# Mutating a minibinder against a HotDog ACOT-type domain-containing protein

The target, a HotDog ACOT-type domain-containing protein from Bacteroidota: MNREEIPQGAVLQYIKDNYLGKVVTGSRSPAGNWMSFTLEAIDKGKATISLEVKHDMTNPYGNIHGGMMALVMDEVIGWAVVSLDTNNHYTSLNLNVDFLYAIKEGDRLRATSEVVRAGKKIIHVECRVYDMQDRLLGKATSNLIVTGMKPVDGDYKVAN

The starting minibinder, 64 residues long: STRPERLARMRRAIKVAIRKVLKRRAESGGEDAEDAANATEEPVERMGERVQAYLITAKPGLEN

The two are predicted to dock like this:
């Protein structure tokens, strides 16, 4: 093991110690904080979140907006990727979504993502979203590509 | 709390997570124990800074 590498599992352990079972707040992501999701489960390459559909997530008919479903899927996909503990920065190349059923303001959803393959440069992830009766509301696939960016030792400045 | 205090708390929590992983590896024996024995306490601080930097830049929401 390279002495400067993060030990395998340290990122996942930090997430388990600090976020598992809680509504995730205090993050740098206003969209993530705004969603008020709970991190229900996380393990290497797999994550599950849940949330209640808010008024501001809906279309004029009271159904969750497709874009909000996609945002939820992108969020949980990101947690699955981070849990791999690769010490790399990734960006999404795509998010391919099938919208299958809608739910209304006040209803809850559960979204789960799973890494299907993690290559040297590309990670392929699947995501499925269910209501509380286990009806499939939507599903997605995403490819994420490693960027050339690397974490810098020391403090990071928060971009505004 | 202030930003430096938030970062300090995050660094300490990350160090705890790193030590938990290393301790479990040392307890399991074999190659895992050897890897854990090669990781010294001094690199834990540097590893903690790398974990924090990774979490801040790689995906949302893990700064506390």
């Amino acid at each position: 093991m390279n002495r400067e590498e993060i030990p395998q599992g340290a990122v996942l352990q930090y997430i388990k110690d600090n976020y598992l079972g809680k509504v995730v707040t205090g993050s740098r992501s206003p969209a993530g904080n705004w969603m008020s999701f709970t991190l229900e489960a996380i393990d290497k390459g797999k994550a599950t979140i849940s949330l209640e559909v808010k008024h501001d997530m809906t279309n004029p008919y009271g159904n969750i907006h497709g874009g909000m479903m996609a945002l939820v899927m992108d969020e949980v996909i990101g947690w699955a990727v981070v849990s791999l503990d690769t010490n790399n920065h990734y960006t999404s190349l795509n998010l391919n979504v099938d919208f299958l059923y809608a739910i209304k303001e006040g209803d809850r959803l559960r979204a789960t993502s799973e890494v299907v393959r993690a290559g040297k440069k590309i990670i392929h992830v699947e995501c499925r979203v269910y209501d509380m009766q286990d009806r499939l509301l939507g599903k997605a696939t995403s490819n994420l590509i490693v960027t050339g960016m690397k974490p810098v030792d020391g403090d990071y400045k928060v971009a505004n | 709390s202030t930003r430096p205090e938030r970062l300090a708390r995050m660094r300490r929590a990350i160090k705890v997570a790193i030590r938990k992983v290393l301790k479990r590896r040392a307890e399991s024996g074999g190659e895992d124990a050897e890897d854990a024995a090669n990781a010294t306490e001094e690199p834990v601080e540097r590893m903690g800074e790398r974990v924090q930097a990774y979490l801040i830049t790689a995906k949302p929401g893990l700064e506390n």

The site centres on the target's N-terminal loop and the helix after it. Binder helix 1 lies against target P7, Q13, Y14 and D17, while helix 3 meets target I6, V11, N87 and N88. The binder's C-terminal loop reaches target Y19, R28, W79 and V82.

All structures and binding effects here are computed, not measured. The parent is the best design so far, and residues belong to the binder unless marked as the target's.

## Trial 1: I18→E, R25→K, E63→D

This mutant is expected to bind less avidly than the parent. In helix 1, I18 and R25 rest on target P7, and R25 hydrogen-bonds to the backbone of target Q8; loop residue E63 touches target R28. A carboxylate may suit the proline ring poorly, but the variant has no reliable pose and no mutation is isolated.

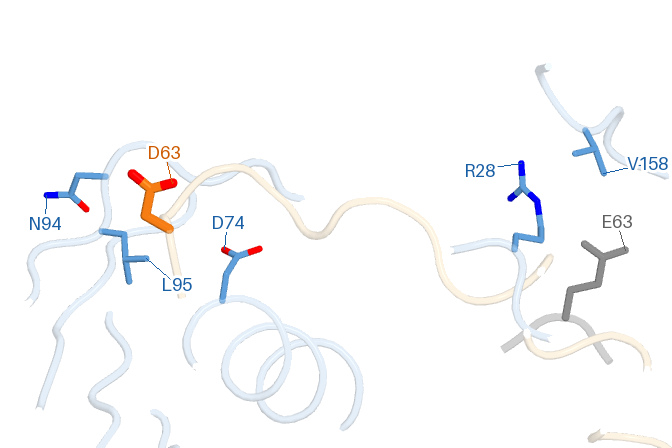
E63→D on the parent's pose near target R28 and D74, with the old side chain gray, the new one orange and target residues blue. These views use one predicted model apiece and draw its polar contacts as dashes; the text goes by what most predictions agree on, which may be fewer bonds.

## Trial 2: K59→W, G61→F, L62→F

There is reason to expect that these loop mutations make binding much stronger. K59 touches target G78 and V82, whereas W59 lies on target E75 and G78. G61 only grazes the surface, but F61 rests on target R28 and forms a backbone-to-backbone hydrogen bond with it.

F62 gives up leucine's backbone hydrogen bonds, keeps target Y19 and W79, and also packs against target Y14, I15 and V82. The ring plausibly fills this hydrophobic patch better, though its share of the gain is unknown. The triple mutant becomes the parent.

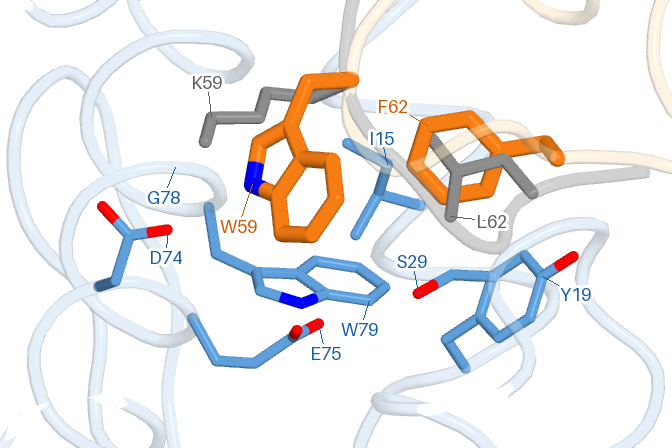
L62→F and K59→W among target I15, Y19, E75, G78 and W79.

## Trial 3: A13→V, R46→V, Y54→L

The binder with these mutations is predicted to underperform the parent badly, and cannot be placed with confidence. In the parent, A13 in helix 1 touches target Y14. In helix 3, R46 has no steady partner, while Y54 nestles among target I6, V11 and N87–H89 and hydrogen-bonds to the backbone of target N88. Leucine lacks both ring and hydroxyl, which may explain part of the loss.

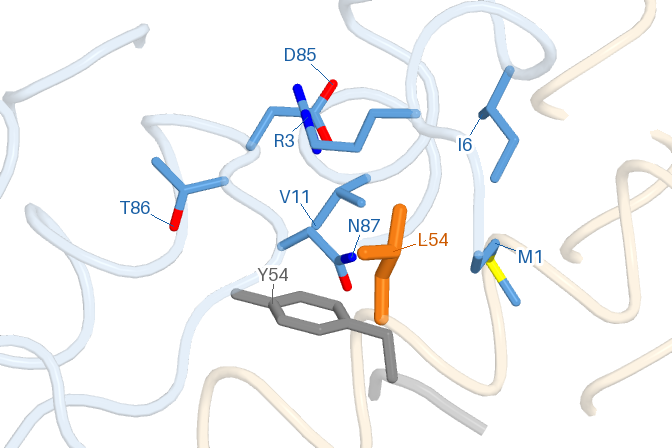
Y54→L near target I6, V11 and N87.

## Trial 4: W59→K

Once W59→K restores the loop's lysine, modelled binding stays about as before. Packing against target E75 and G78 gives way to a salt bridge with target D74 and a hydrogen bond to target S92. The trade appears even, suggesting that trial 2 owes its gain mainly to one or both phenylalanines. The parent keeps W59.

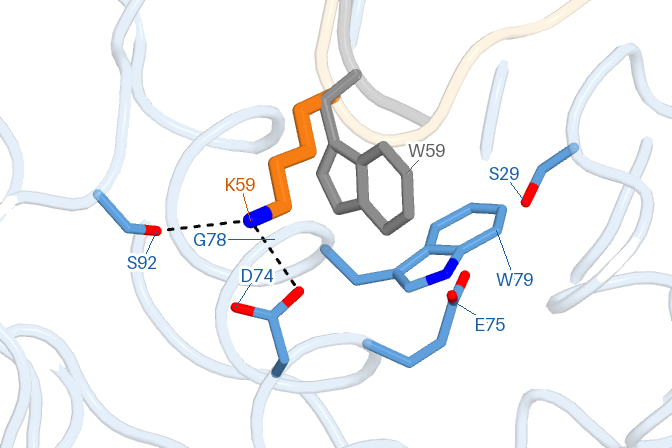
W59→K near target D74, E75, G78 and S92.

## Trial 5: T57→L

The T57→L mutant is expected to bind less avidly than the parent. This helix 3 threonine touches and hydrogen-bonds to target H89; leucine instead meets target M149, K150 and P151, and Y54 also loses target H89. The new packing apparently fails to repay the missing hydroxyl.

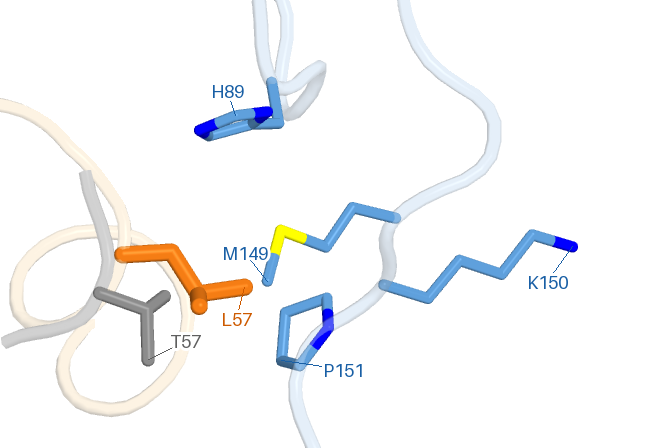
T57→L among target H89, M149, K150 and P151.

## Trial 6: V16→H, W59→L, F61→E

These mutations can be expected to weaken binding. Position 16 in helix 1 only brushes target D17 either way, and L59 moves from target E75 and G78 to target W79. E61 loses phenylalanine's contacts with target R28 and lies on target V24 and S27, close to target E75. Repulsion between the two glutamates is one plausible cost.

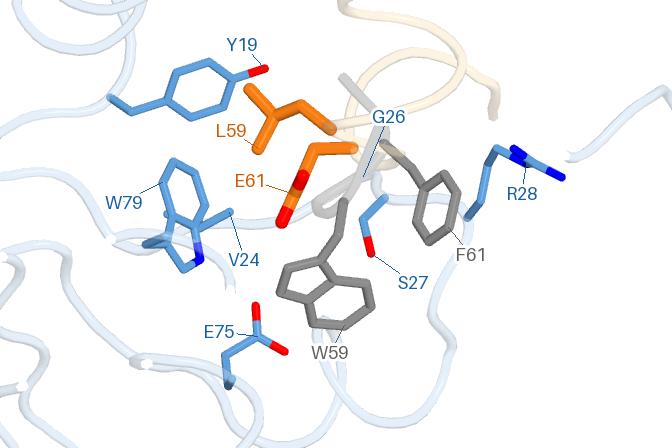
F61→E and W59→L near target R28, E75 and W79, with the parent laid onto the new pose.

## Trial 7: L55→E

The binder with L55→E is predicted to fall far short of the parent. L55, in helix 3, sits against target V11 and Y14. No dependable pose emerges for glutamate, probably because burying a charge against these side chains strips away its water without offering a countercharge.

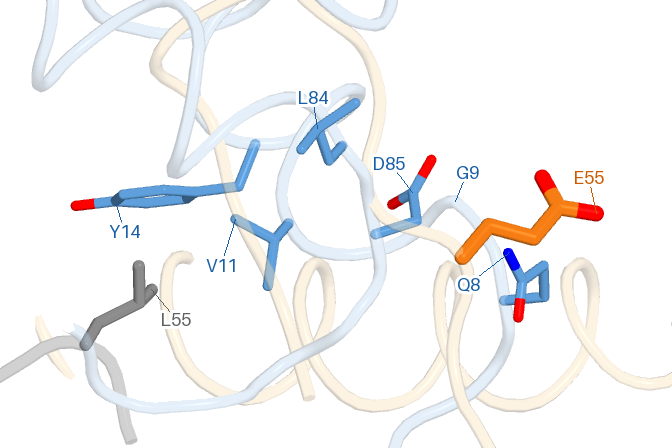
L55→E on the parent's pose, near target V11 and Y14.

## Trial 8: R50→D, Y54→H, F61→E

With these mutations in place, computed binding is far looser and the pose is uncertain. In the parent, R50 in helix 3 hydrogen-bonds to the backbone of target E4, Y54 to that of target N88, and F61 rests on target R28. The variant brings acids toward acidic surroundings and shortens the ring at 54; any of these changes could contribute.

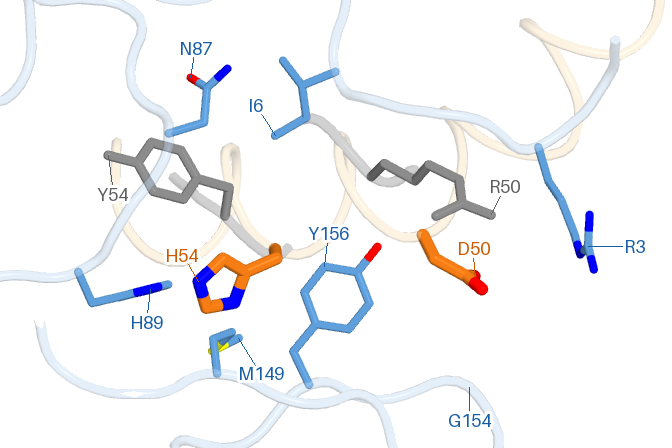
Y54→H and R50→D on the parent's pose, near target I6, N87 and H89.

## Trial 9: T57→S

The T57→S mutant is expected to bind much as the parent does. Serine keeps the hydrogen bond to target H89, while its packing shifts from that residue to target Y156. Taken with the leucine result, this suggests that a small hydroxyl side chain is what counts. T57 stays.

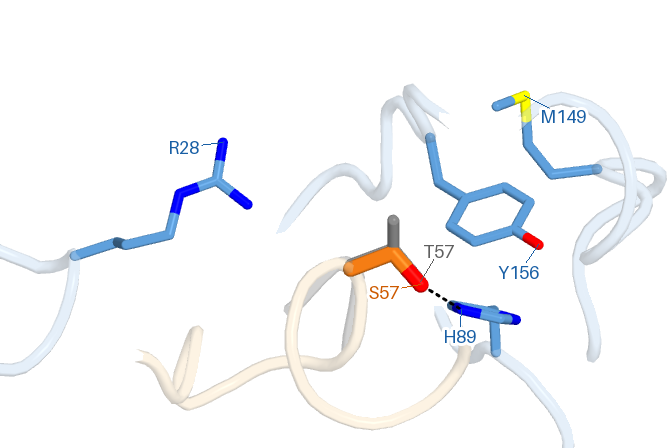
T57→S near target H89 and Y156.

## Trial 10: A13→V, I18→W, I56→A

There is reason to expect much weaker binding from this combination. The pose shifts: position 13 leaves target Y14 for target G9, A10 and Q13, and position 18 leaves target P7 for target M1. In helix 3, A56 retains the backbone hydrogen bond to target R28.

I14 and A17 also lose target Y14, although R6 and R9 now reach target D17. The bulkier side chains may push helix 1 out of its seat.

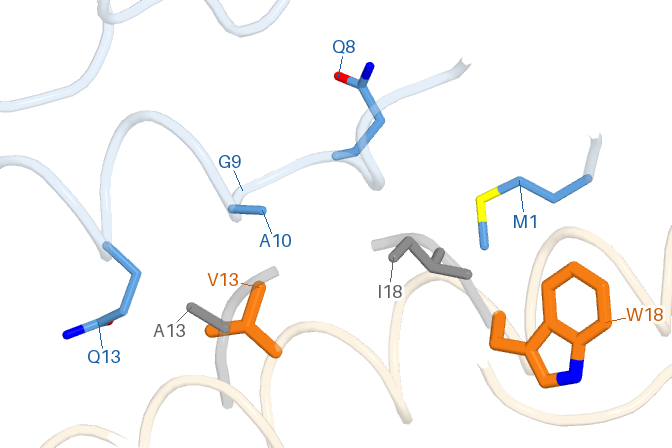
A13→V and I18→W near target M1, G9, A10 and Q13, with the parent laid onto the new pose.

## Trial 11: R50→A, L55→Y, E63→I

This binder is predicted to trail the parent by a wide margin, with no trustworthy pose. Alanine cannot supply arginine's hydrogen bond to target E4, isoleucine cannot keep glutamate's salt bridge with target R28, and tyrosine may crowd target V11 and Y14. These possible costs cannot be separated.

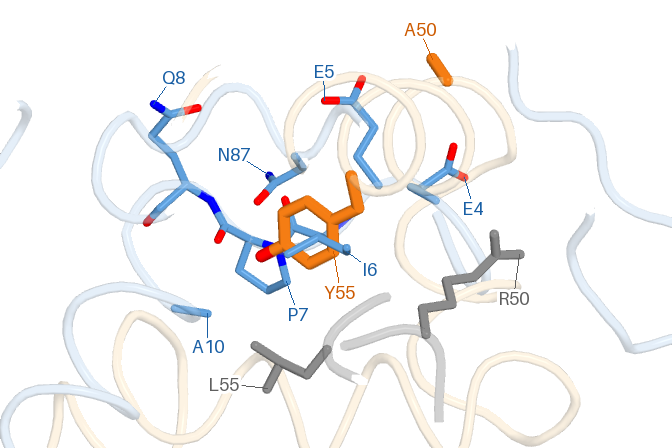
L55→Y and R50→A on the parent's pose, near target E4, I6 and A10.

## Trial 12: V16→Y, R46→N, R50→Y

Once these mutations are made, modelled binding is much looser and the placement unresolved. Of the original residues, only R50 has a firm partner, target E4. Removing both arginines may weaken attraction to the acidic stretch at target E4 and E5.

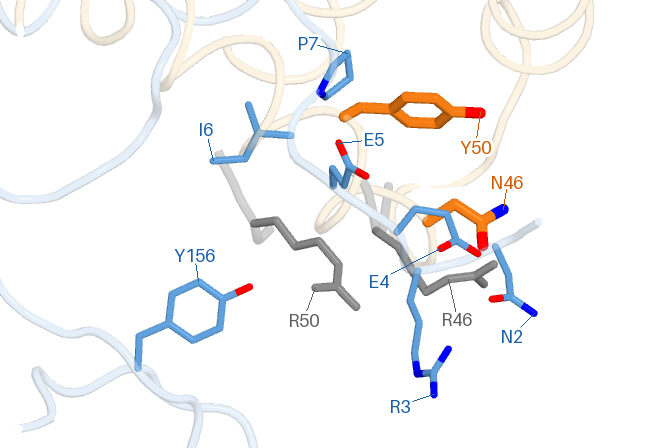
R50→Y and R46→N on the parent's pose, near target R3, E4 and E5.

## Trial 13: R46→Y

The R46→Y mutant is expected to bind far less avidly than the parent. Contacts do not explain this: R46 has no lasting partner in the parent, and the mutant has no reliable pose. Its salt bridge to target E4 in the starting design hints at a role for charge. Losing R46 may therefore also matter in trials 3 and 12.

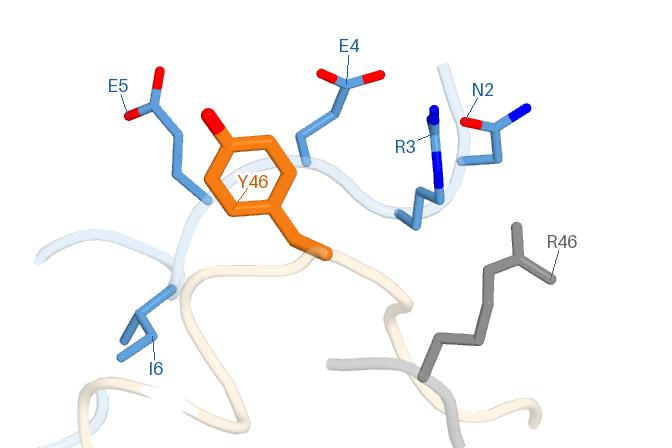
R46→Y on the parent's pose, near target R3, E4 and E5.

## Trial 14: M10→E, A17→G, L55→M

Weaker binding is expected from these mutations. In helix 1, position 10 swaps a glancing contact with target Y14 for a salt bridge with target R28, while G17 loses alanine's packing against target Q13 and Y14. M55 keeps target Y14 but not target V11. Thinner packing and glycine's low helix propensity may outweigh the new bridge.

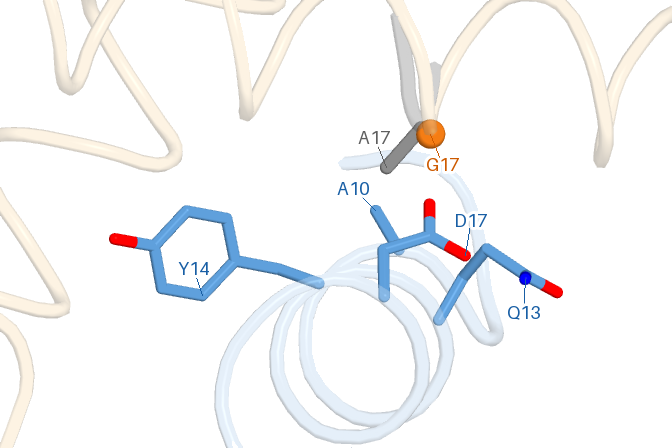
A17→G near target Q13, Y14 and D17.

## Trial 15: M10→I

The binder with M10→I is predicted to underperform the parent. Isoleucine presses on target Y14, which methionine only skims. In the loop, F61 gains target Y19 and W79, while F62 loses target W79. The contacts give no clear cause, though a β-branched residue may fit this helical position less well.

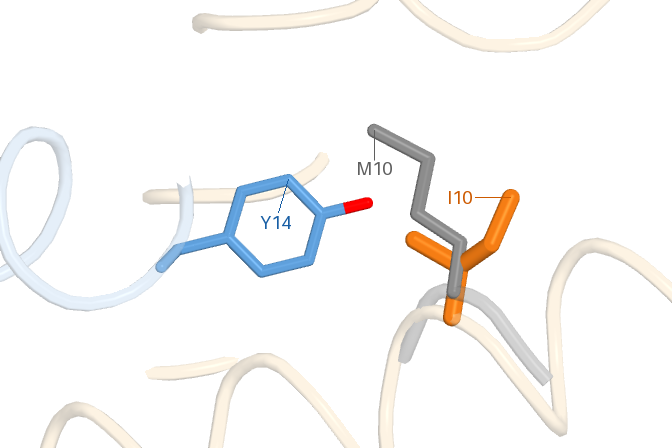
M10→I beside target Y14.

## Trial 16: V21→Y

With V21→Y in place, computed binding is far looser. V21, in helix 1, sits against target Q13. The mutant cannot be placed reliably, perhaps because the large ring has no room between helix and target.

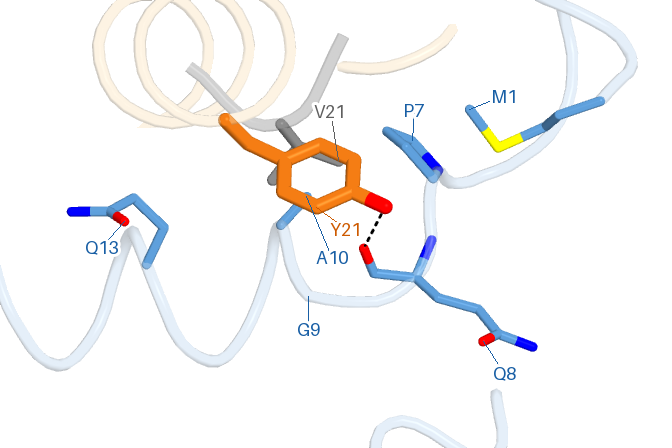
V21→Y near target P7, A10 and Q13.

## Trial 17: P43→D

The P43→D mutant is expected to bind more avidly than the parent. Neither residue at this helix 3 position contacts the target steadily, so the effect seems indirect, perhaps through altered helix geometry. P60 gains a backbone hydrogen bond with target R28, and F61 reaches target W79. Meanwhile, R50 and T57 lose their hydrogen bonds to target E4 and H89, respectively, and Y54 leaves target H89. This variant becomes the parent.

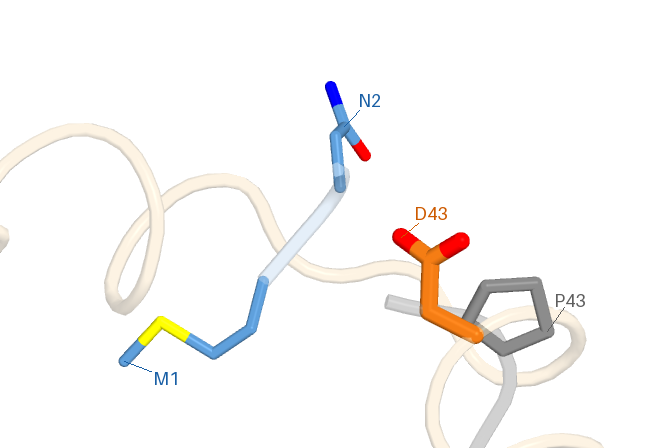
P43→D with target M1 and N2.

## Trial 18: V51→W

There is reason to expect that V51→W makes binding much weaker. Valine, in helix 3, touches target I6; tryptophan adds target A10, V11 and Y14. However, M47 loses target P7, A53 loses target Y156, and Y54 loses target V11. The indole seems to win its contacts by displacing its neighbours.

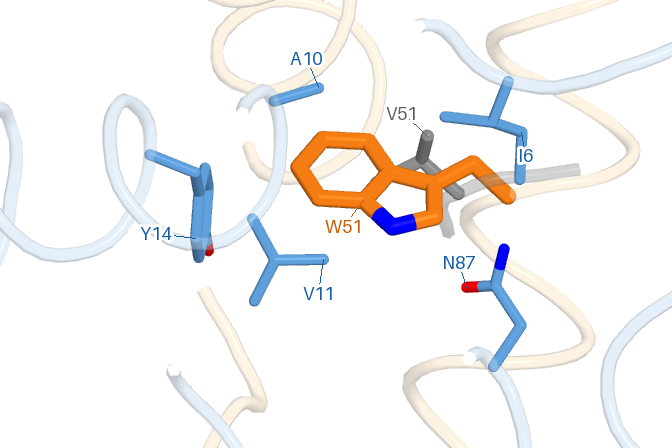
V51→W among target I6, A10, V11 and Y14.

## The best design overall

The trial 17 variant ranks highest: STRPERLARMRRAIKVAIRKVLKRRAESGGEDAEDAANATEEDVERMGERVQAYLITAWPFFEN

It carries P43→D, K59→W, G61→F and L62→F. Its interface is modelled with confidence, and it is predicted to bind far better than the start.

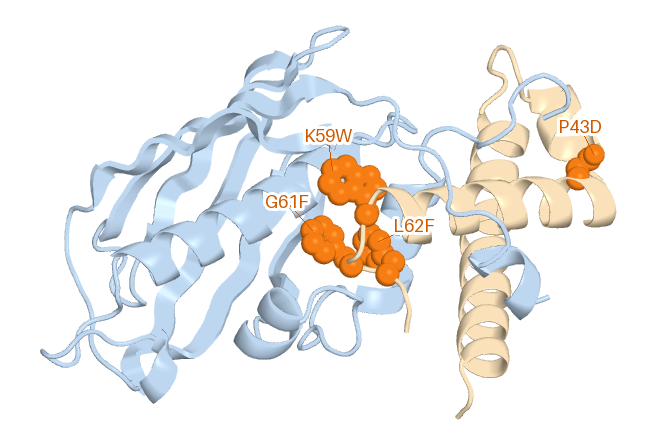
The final complex, with the target pale blue, the binder pale orange and side chains that differ from the start as orange spheres.

## What this target wants from a binder

The predictions favor a compact, nonpolar face on helix 1, with A13, I14, A17, I18 and V21 against target P7, Q13 and Y14. On helix 3, they favor modest aliphatic residues at 51 and 55 for target I6, V11 and Y14, and threonine or serine at 57. Arginine is preferred to tyrosine at 46, and aspartate to proline at 43, despite the lack of steady contacts. R50 and Y54 look worth keeping, though neither is mutated alone.

In the loop, the predictions favor the F61 and F62 pair against the hydrophobic patch around target Y19 and W79, while position 59 accepts tryptophan or lysine. They disfavor large aromatics at 21 and 51, an acid at 55, leucine at 57 and isoleucine at 10, even where the new side chain makes more contacts than the old.